The target is a LytR/AlgR family response regulator transcription factor from Butyricimonas.

Target sequence: MKTDLSGVDAPLRVSPLVADGLFIRQDEYYKKYFYADIVWIEASANYSDFYLKDKSRITVACRLGVVERQLPDAYFARVHRGFILNLRYVDTWAGNSLRAHGKWFPIGDHYRKNVLACLNILDTSREYPKTGREE

Starting antibody Fv, with heavy (H:) and light (L:) chains each numbered sequentially: VH: EVQLVQSGAEVKKPGSSVKVSCKASGGTFRDYVFSWVRQAPGQGLEWMGVIIVMLGPADYAQKFQGRVTITADESTSTAYMELSSLRSEDTAVYYCARAWVFYTNYHFDYWGQGTLVTVSS VL: NFMLTQPHSVSESPGKTVTISCTRSSGNIGYYDVQWYQQRPGSAPTTVIYRNNKRPSGVPDRFSGSIDSSSNSASLTISGLKTEDEADYYCQSNDVFINYVVFGGGTKLTVL

Predicted complex (target, then binder):
Amino acid sequence: MKTDLSGVDAPLRVSPLVADGLFIRQDEYYKKYFYADIVWIEASANYSDFYLKDKSRITVACRLGVVERQLPDAYFARVHRGFILNLRYVDTWAGNSLRAHGKWFPIGDHYRKNVLACLNILDTSREYPKTGREE
Amino acid sequence: EVQLVQSGAEVKKPGSSVKVSCKASGGTFRDYVFSWVRQAPGQGLEWMGVIIVMLGPADYAQKFQGRVTITADESTSTAYMELSSLRSEDTAVYYCARAWVFYTNYHFDYWGQGTLVTVSS
Amino acid sequence: NFMLTQPHSVSESPGKTVTISCTRSSGNIGYYDVQWYQQRPGSAPTTVIYRNNKRPSGVPDRFSGSIDSSSNSASLTISGLKTEDEADYYCQSNDVFINYVVFGGGTKLTVL
């Protein structure tokens, strides 16, 4: 038995009761995954690997760019051609890297401007010189 | 044409340090991680640590924390491993190996030829 | 931390098939990719299987890899054994959350 979305228009509005997550196909059914449980998403050829807080991995037959367009941009940011991060887990920025959930991720040059725009950065450039790790 | 060429064999006294180099050619050095793996005579492979070249600080196996330092020099495309306070049990062949940084499940596609470090009094 | 356990040795005759197991002590083996390396005496390891079941260019298709979630193990299978297959074989996996790498203890394959 196959469930598909052929011919379905984009919904006018997602119910607030299920808006805190994303339904992802698992074999014969769709299962809800909460955004808060998704730590990062990684490109794997024509697939995307979702890494969850419980250390599990879900592989989805969808390229990372297609996944990106279906995620709320208030919560997730594409930081690199290979990575989308959940911004809730980002705690450190250093040079061309972000730390999320205890792990460092590169910031790709193409994504840098948009990534840094997502961060609420206190400007102290008049007070201190930049460190050796920054550009 | 990927190659990982390691420095030559060394004989060291107990209590001293050794620094092994691993010069990489082929590919873009900063797009890789470099892992150090040792093998004592007749023993299996033992992971020591890894450095992500573009990110900087290394991660170390718990057994070697405090004795090993792993670094990388982008200007020379060379990774280094330094092991201090050497003991006879540190006699081993030391390998460097690389993996692509943008895939978090490391698969080490190229290995250096190995460097024999002998610790004897 | 987790461990990967392999049998210490296996042996089989030329032309036959051998399977080498690699059992993960904790966590689901299916959540992280398993690699297999071949090491001949006096040489550095080389990859024969990566990402559970994929072969690098130049590795013959008689080498195959699989995952069994029920036993929490990976397997390397070598069919049509040749004397040049005599080597040590190591499995390897990752904990990507802490950037940790683990090798199995290794298996000596003897081809008699």

All structures and binding changes here are computed predictions rather than experimental observations.

## Round 1: H:Tyr103→Ile

Can isoleucine replace H:Tyr103, a CDR-H3 residue that only grazes the target's Glu42? The modelled interaction gets weaker, and the starting design remains the incumbent. The variant cannot be placed reliably on the target, and tyrosine's faint contact does not explain the loss.

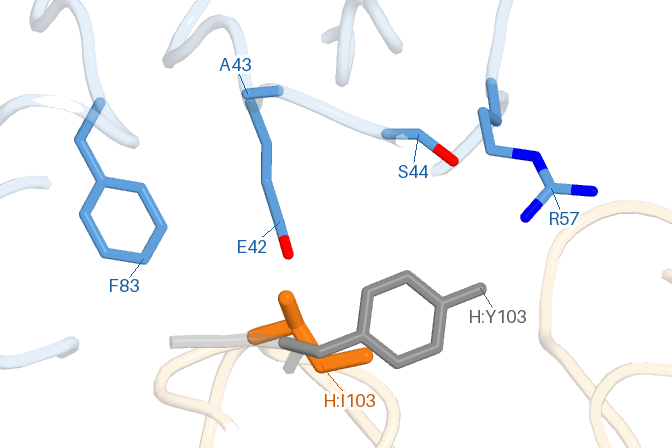
H:Tyr103→Ile near target Glu42, Ala43 and Phe83, with the old side chain gray, the new one orange and target residues blue. Here and below, any dashes link polar atoms that lie close in one sampled model; the text follows the consensus of the predictions, so the two can differ.

## Round 2: L:Val96→Leu

In CDR-L3, L:Val96 rests against target Trp40 and Tyr51 while its backbone hydrogen-bonds to Lys103. Is there room for leucine? The swap weakens the modelled interaction and leaves the binding geometry uncertain. Leucine is also hydrophobic, so its extra length or different branching is the likely problem.

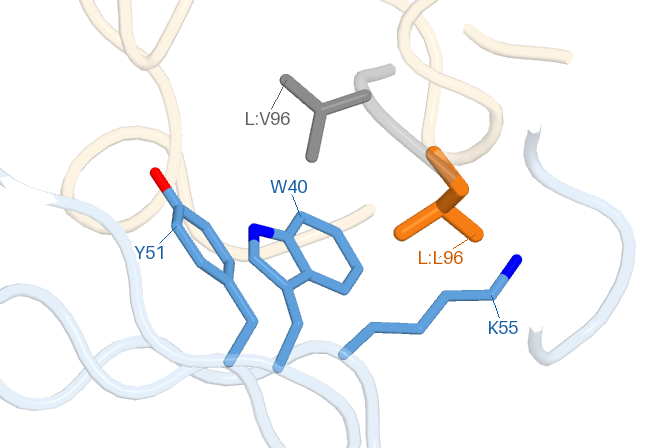
L:Val96→Leu laid onto the incumbent's pose, beside target Trp40, Tyr51 and Lys55.

## Round 3: L:Val96→Lys

Could flexible lysine take over valine's place against target Trp40 and Tyr51? The modelled interaction is weaker here too, with no dependable arrangement of the complex. A long, charged side chain probably fits poorly where compact valine meets the aromatic rings.

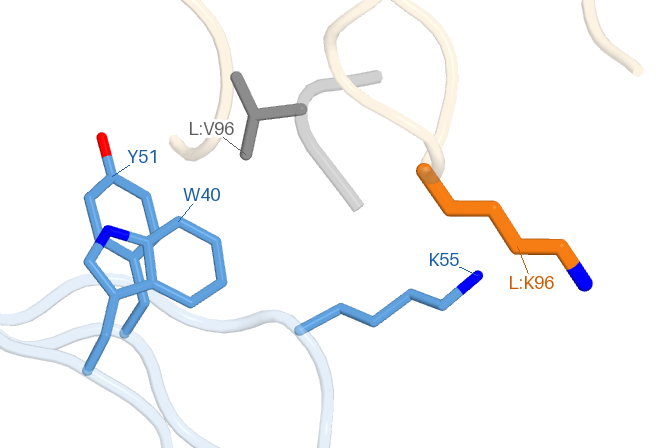
L:Val96→Lys overlaid on the incumbent's pose, with target Trp40, Tyr51 and Lys55.

## Round 4: H:Phe102→Gly

The ring of H:Phe102 in CDR-H3 lies against target His80 and Pro106. What happens when glycine removes it? The modelled interaction gets much stronger, and this variant becomes the incumbent.

Glycine itself only skims target Glu42, Ala43, His80, Gly82 and Phe83. Its neighbours, however, take over the ring's partners: H:Trp100 meets His80 and H:Val101 meets Pro106. In CDR-H1, H:Arg30 gains a salt bridge to target Asp109. Less bulk, perhaps helped by glycine's backbone freedom, seems to let the loop settle into a closer fit.

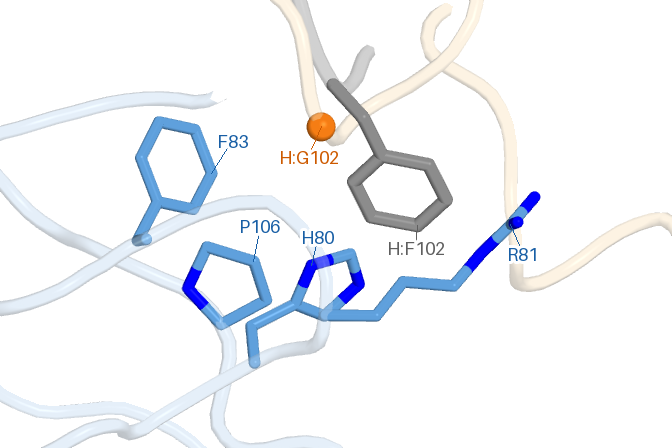
H:Phe102→Gly among target His80, Arg81, Phe83 and Pro106.

## Round 5: L:Tyr31→Asn

L:Tyr31 in CDR-L1 leans on target Ser56 and Arg57, its backbone hydrogen-bonded to the latter. How does the smaller asparagine fare? The modelled interaction is about the same, so tyrosine stays.

Asparagine keeps the Ser56 contact and bonds to Arg57's backbone. Elsewhere, H:Arg30 loses its salt bridge and L:Tyr32 lets go of target Tyr51 and Lys55, suggesting that those contacts are dispensable or compensated.

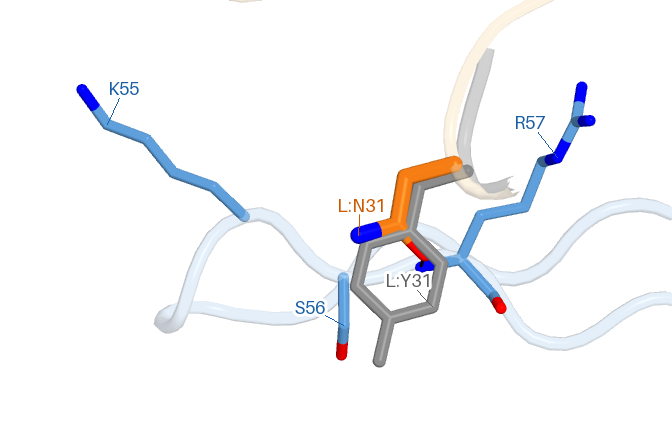
L:Tyr31→Asn beside target Lys55, Ser56 and Arg57.

## Round 6: H:Leu55→Tyr

What does a tyrosine ring do in place of H:Leu55, which sits in CDR-H2 against target Ser97 and Trp104? It leaves the modelled interaction essentially unchanged, and the incumbent stands. Tyrosine retains both partners and also reaches target Ala94, but covering more surface here apparently brings no net benefit.

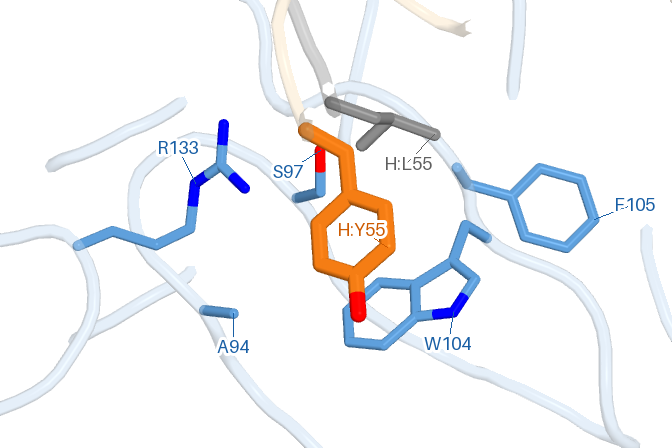
H:Leu55→Tyr with target Ala94, Ser97 and Trp104.

## Round 7: H:Thr104→Asn

H:Thr104 in CDR-H3 hydrogen-bonds to target Glu42 through both backbone and side chain, nestling against that residue, Phe83 and Lys103. Can asparagine, also polar, do the job? The modelled interaction becomes far weaker, and no trustworthy pose emerges. The larger amide probably cannot reproduce the hydroxyl's bonding geometry in this space.

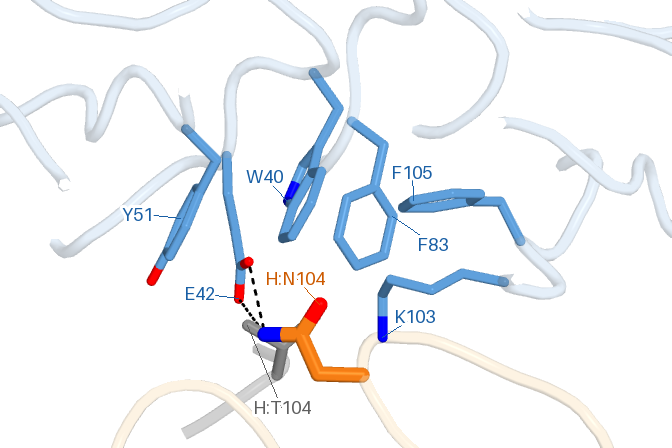
H:Thr104→Asn amid target Glu42, Phe83 and Lys103.

## Round 8: L:Tyr32→Asn

In CDR-L1, L:Tyr32 contacts target Tyr51 and hydrogen-bonds to the backbone of Lys55. What follows if it shrinks to asparagine? The modelled interaction strengthens, and the swap joins H:Gly102 in the incumbent.

Asparagine only brushes target Tyr51 and Arg57, so the contacts alone do not explain the gain. Possibly the bulky ring costs more to accommodate than its contacts repay.

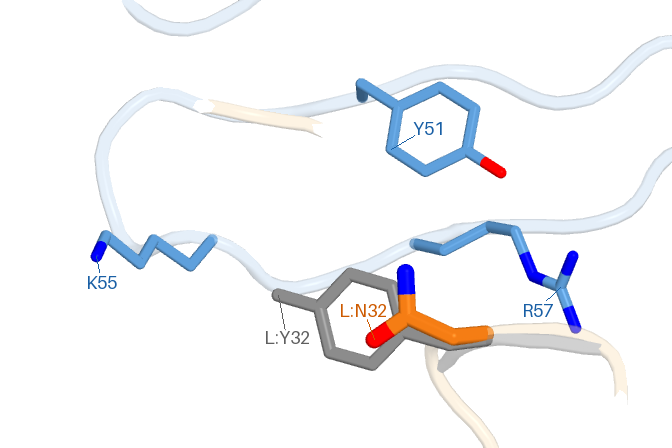
L:Tyr32→Asn near target Tyr51, Lys55 and Arg57.

## Round 9: H:Leu55→Val

How does the shorter valine compare with H:Leu55 against target Ser97 and Trp104? It gives a stronger modelled interaction and is carried forward. Only the Trp104 contact remains. A compact, beta-branched side chain may sit against that ring more comfortably than leucine or tyrosine, though the contacts do not settle the reason.

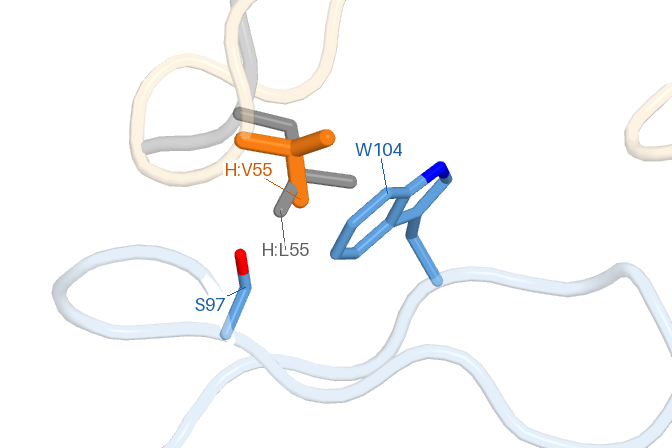
H:Leu55→Val beside target Ser97 and Trp104.

## Round 10: H:Gly102→His

H:Gly102 now makes only glancing contact with target Glu42, His80, Gly82 and Phe83. Would histidine's polar ring suit this spot? The modelled interaction weakens, so glycine stays.

Histidine lies against target Arg81 and hydrogen-bonds to it, but H:Trp100 loses its own contact with that arginine. As with phenylalanine, a ring here seems to make contacts at its neighbours' expense.

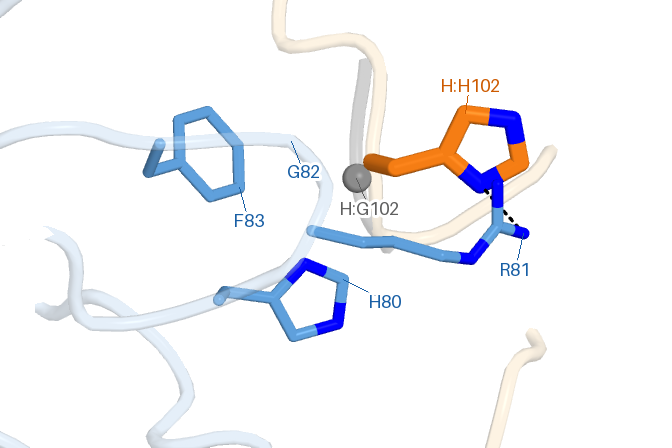
H:Gly102→His with target His80, Arg81, Gly82 and Phe83.

## Round 11: L:Gly30→Asp

The backbone of L:Gly30 in CDR-L1 hydrogen-bonds to target Arg57. Does adding aspartate's negative charge matter? The modelled interaction hardly moves, and the swap is set aside. The backbone bond persists and no salt bridge forms, which suggests that the new side chain has little to do.

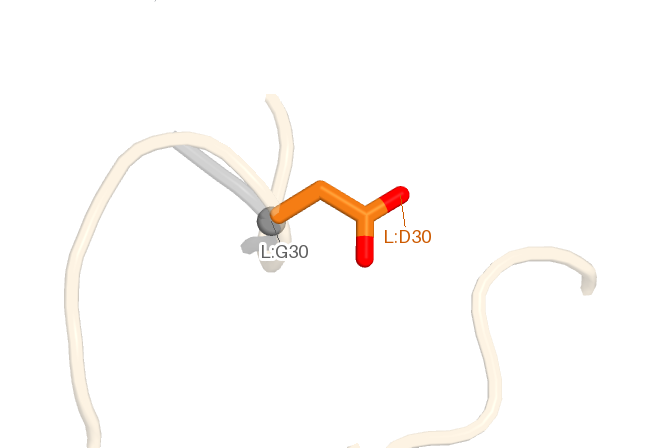
L:Gly30→Asp, with no target residue close enough to draw.

## Round 12: L:Tyr31→Phe

Does L:Tyr31, lying along target Ser56 and Arg57, need its hydroxyl? With phenylalanine the modelled interaction holds steady, and the incumbent is retained. Both contacts and the backbone bond to Arg57 survive, so the hydroxyl appears to contribute little.

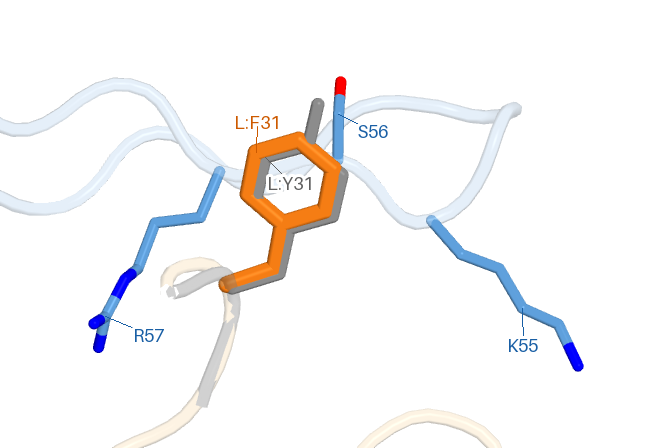
L:Tyr31→Phe alongside target Lys55, Ser56 and Arg57.

## Round 13: L:Asn32→Gln

L:Asn32 sits just within reach of target Tyr51 and Arg57. What does glutamine's extra methylene change? Very little in the modelled interaction, so asparagine remains. Glutamine adds a light touch on target Lys55, and either amide seems an adequate alternative to the original ring.

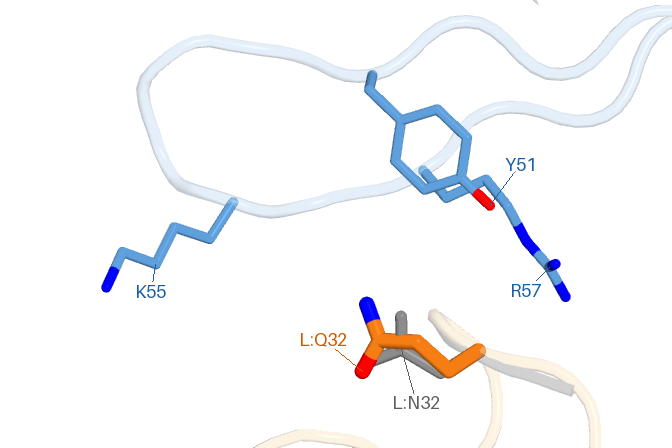
L:Asn32→Gln near target Tyr51, Lys55 and Arg57.

## Round 14: L:Tyr31→Trp

What if the larger tryptophan replaces L:Tyr31 over target Ser56 and Arg57? The modelled interaction stays level, leaving the incumbent in place. The ring shifts to target Lys55 and Ser56 while the backbone still bonds to Arg57. Every residue tried here keeps a Ser56 contact and some hydrogen bond with Arg57, which may explain the tolerance.

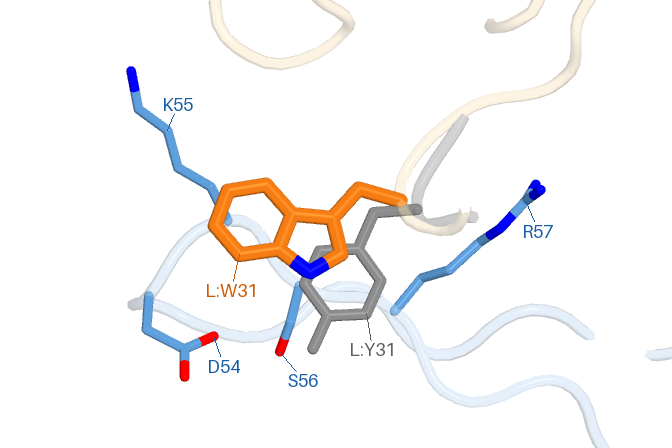
L:Tyr31→Trp with target Asp54, Lys55, Ser56 and Arg57.

## Round 15: H:Thr104→Ser

H:Thr104 bonds to target Glu42 and fits against Phe83 and Lys103. Can serine, which lacks its methyl group, stand in? There is no appreciable change in the modelled interaction, and threonine is kept.

Serine gives up the packing but preserves the backbone and side-chain bonds to Glu42, and also bonds to Lys103. Set beside the asparagine result, this points to a small hydroxyl-bearing side chain as the feature that matters.

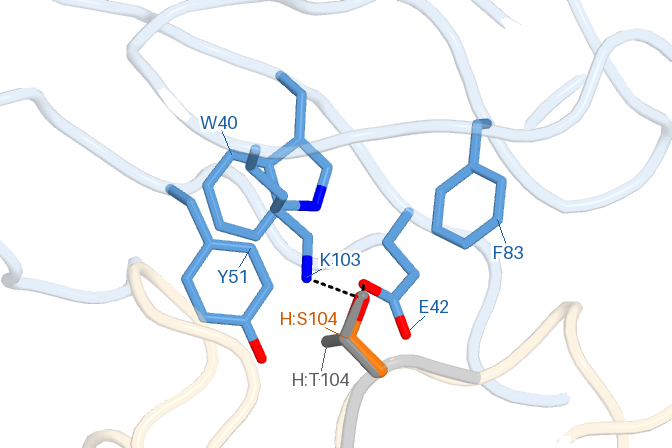
H:Thr104→Ser among target Glu42, Phe83 and Lys103.

## Round 16: L:Val96→Asp

L:Val96 touches target Trp40 and Tyr51, with its backbone bonded to the positively charged Lys103. How does an acidic residue do here? Aspartate makes the modelled interaction much weaker, and the variant's position on the target is unresolved. Stripping water from a carboxylate beside aromatic rings is probably costly. With leucine and lysine also losing, the site appears to select for both compact shape and hydrophobicity.

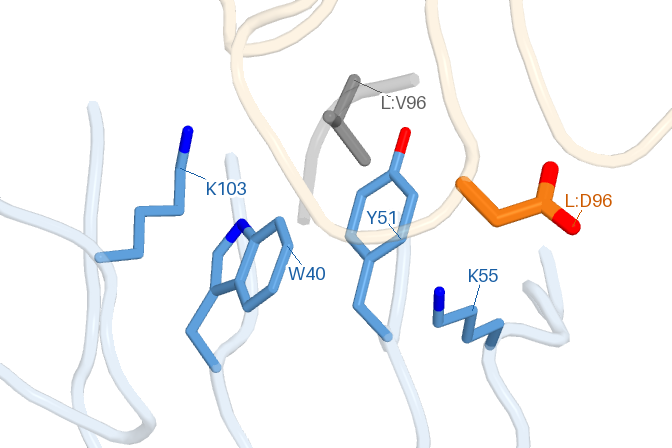
L:Val96→Asp superimposed on the incumbent's pose, with target Trp40, Tyr51, Lys55 and Lys103.

## Round 17: H:Tyr103→Phe

H:Tyr103 now lightly touches target Glu42, Ala43 and Phe83. What comes of removing its hydroxyl? The modelled interaction is much as before, and tyrosine stays. Phenylalanine makes the same faint contacts. Since isoleucine loses ground in the starting design, the aromatic ring may help support the loop's shape.

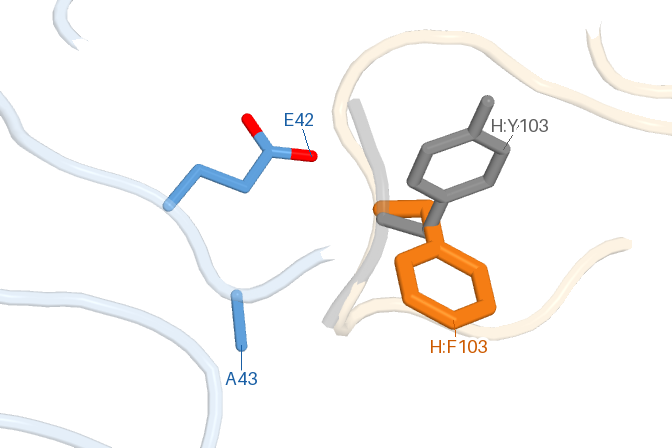
H:Tyr103→Phe beside target Glu42 and Ala43.

## What the predictions favor

The best design of the series carries H:Leu55→Val/H:Phe102→Gly/L:Tyr32→Asn, and its modelled interaction is much stronger than that of the start, with a confidently predicted interface.

Final sequence: VH: EVQLVQSGAEVKKPGSSVKVSCKASGGTFRDYVFSWVRQAPGQGLEWMGVIIVMVGPADYAQKFQGRVTITADESTSTAYMELSSLRSEDTAVYYCARAWVGYTNYHFDYWGQGTLVTVSS VL: NFMLTQPHSVSESPGKTVTISCTRSSGNIGYNDVQWYQQRPGSAPTTVIYRNNKRPSGVPDRFSGSIDSSSNSASLTISGLKTEDEADYYCQSNDVFINYVVFGGGTKLTVL

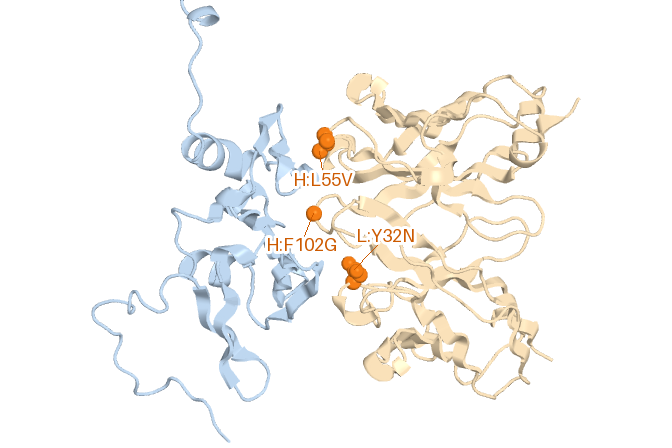
The whole final complex, with the target pale blue, the binder pale orange and the side chains that differ from the start as orange spheres.

On the heavy chain, the predictions favor a closely seated CDR-H3. That means glycine at H:102, with H:Trp100 against target His80 and Arg81, and H:Val101 joining H:Met54 at target Pro106. They also favor an aromatic ring at H:103, threonine or serine at H:104 to bond with target Glu42, and compact valine at H:55 against target Trp104.

On the light chain, valine is preferred at L:96 against target Trp40 and Tyr51, and an amide side chain over tyrosine at L:32. Positions L:30 and L:31, which hydrogen-bond to target Arg57, tolerate the swaps tried.

Other modelled contacts go untested by direct swaps: L:Phe97 against target Trp40, Tyr51, Lys55 and His101, H:Asn105 bonded to target Tyr51, and salt bridges from L:Asp33 to target Arg57 and from H:Arg30 to target Asp109.

The predictions argue against rings at H:102, isoleucine at H:103, asparagine at H:104, and longer or charged side chains at L:96. They also discourage adding bulk merely to gain contacts, since each predicted improvement here comes from a smaller residue.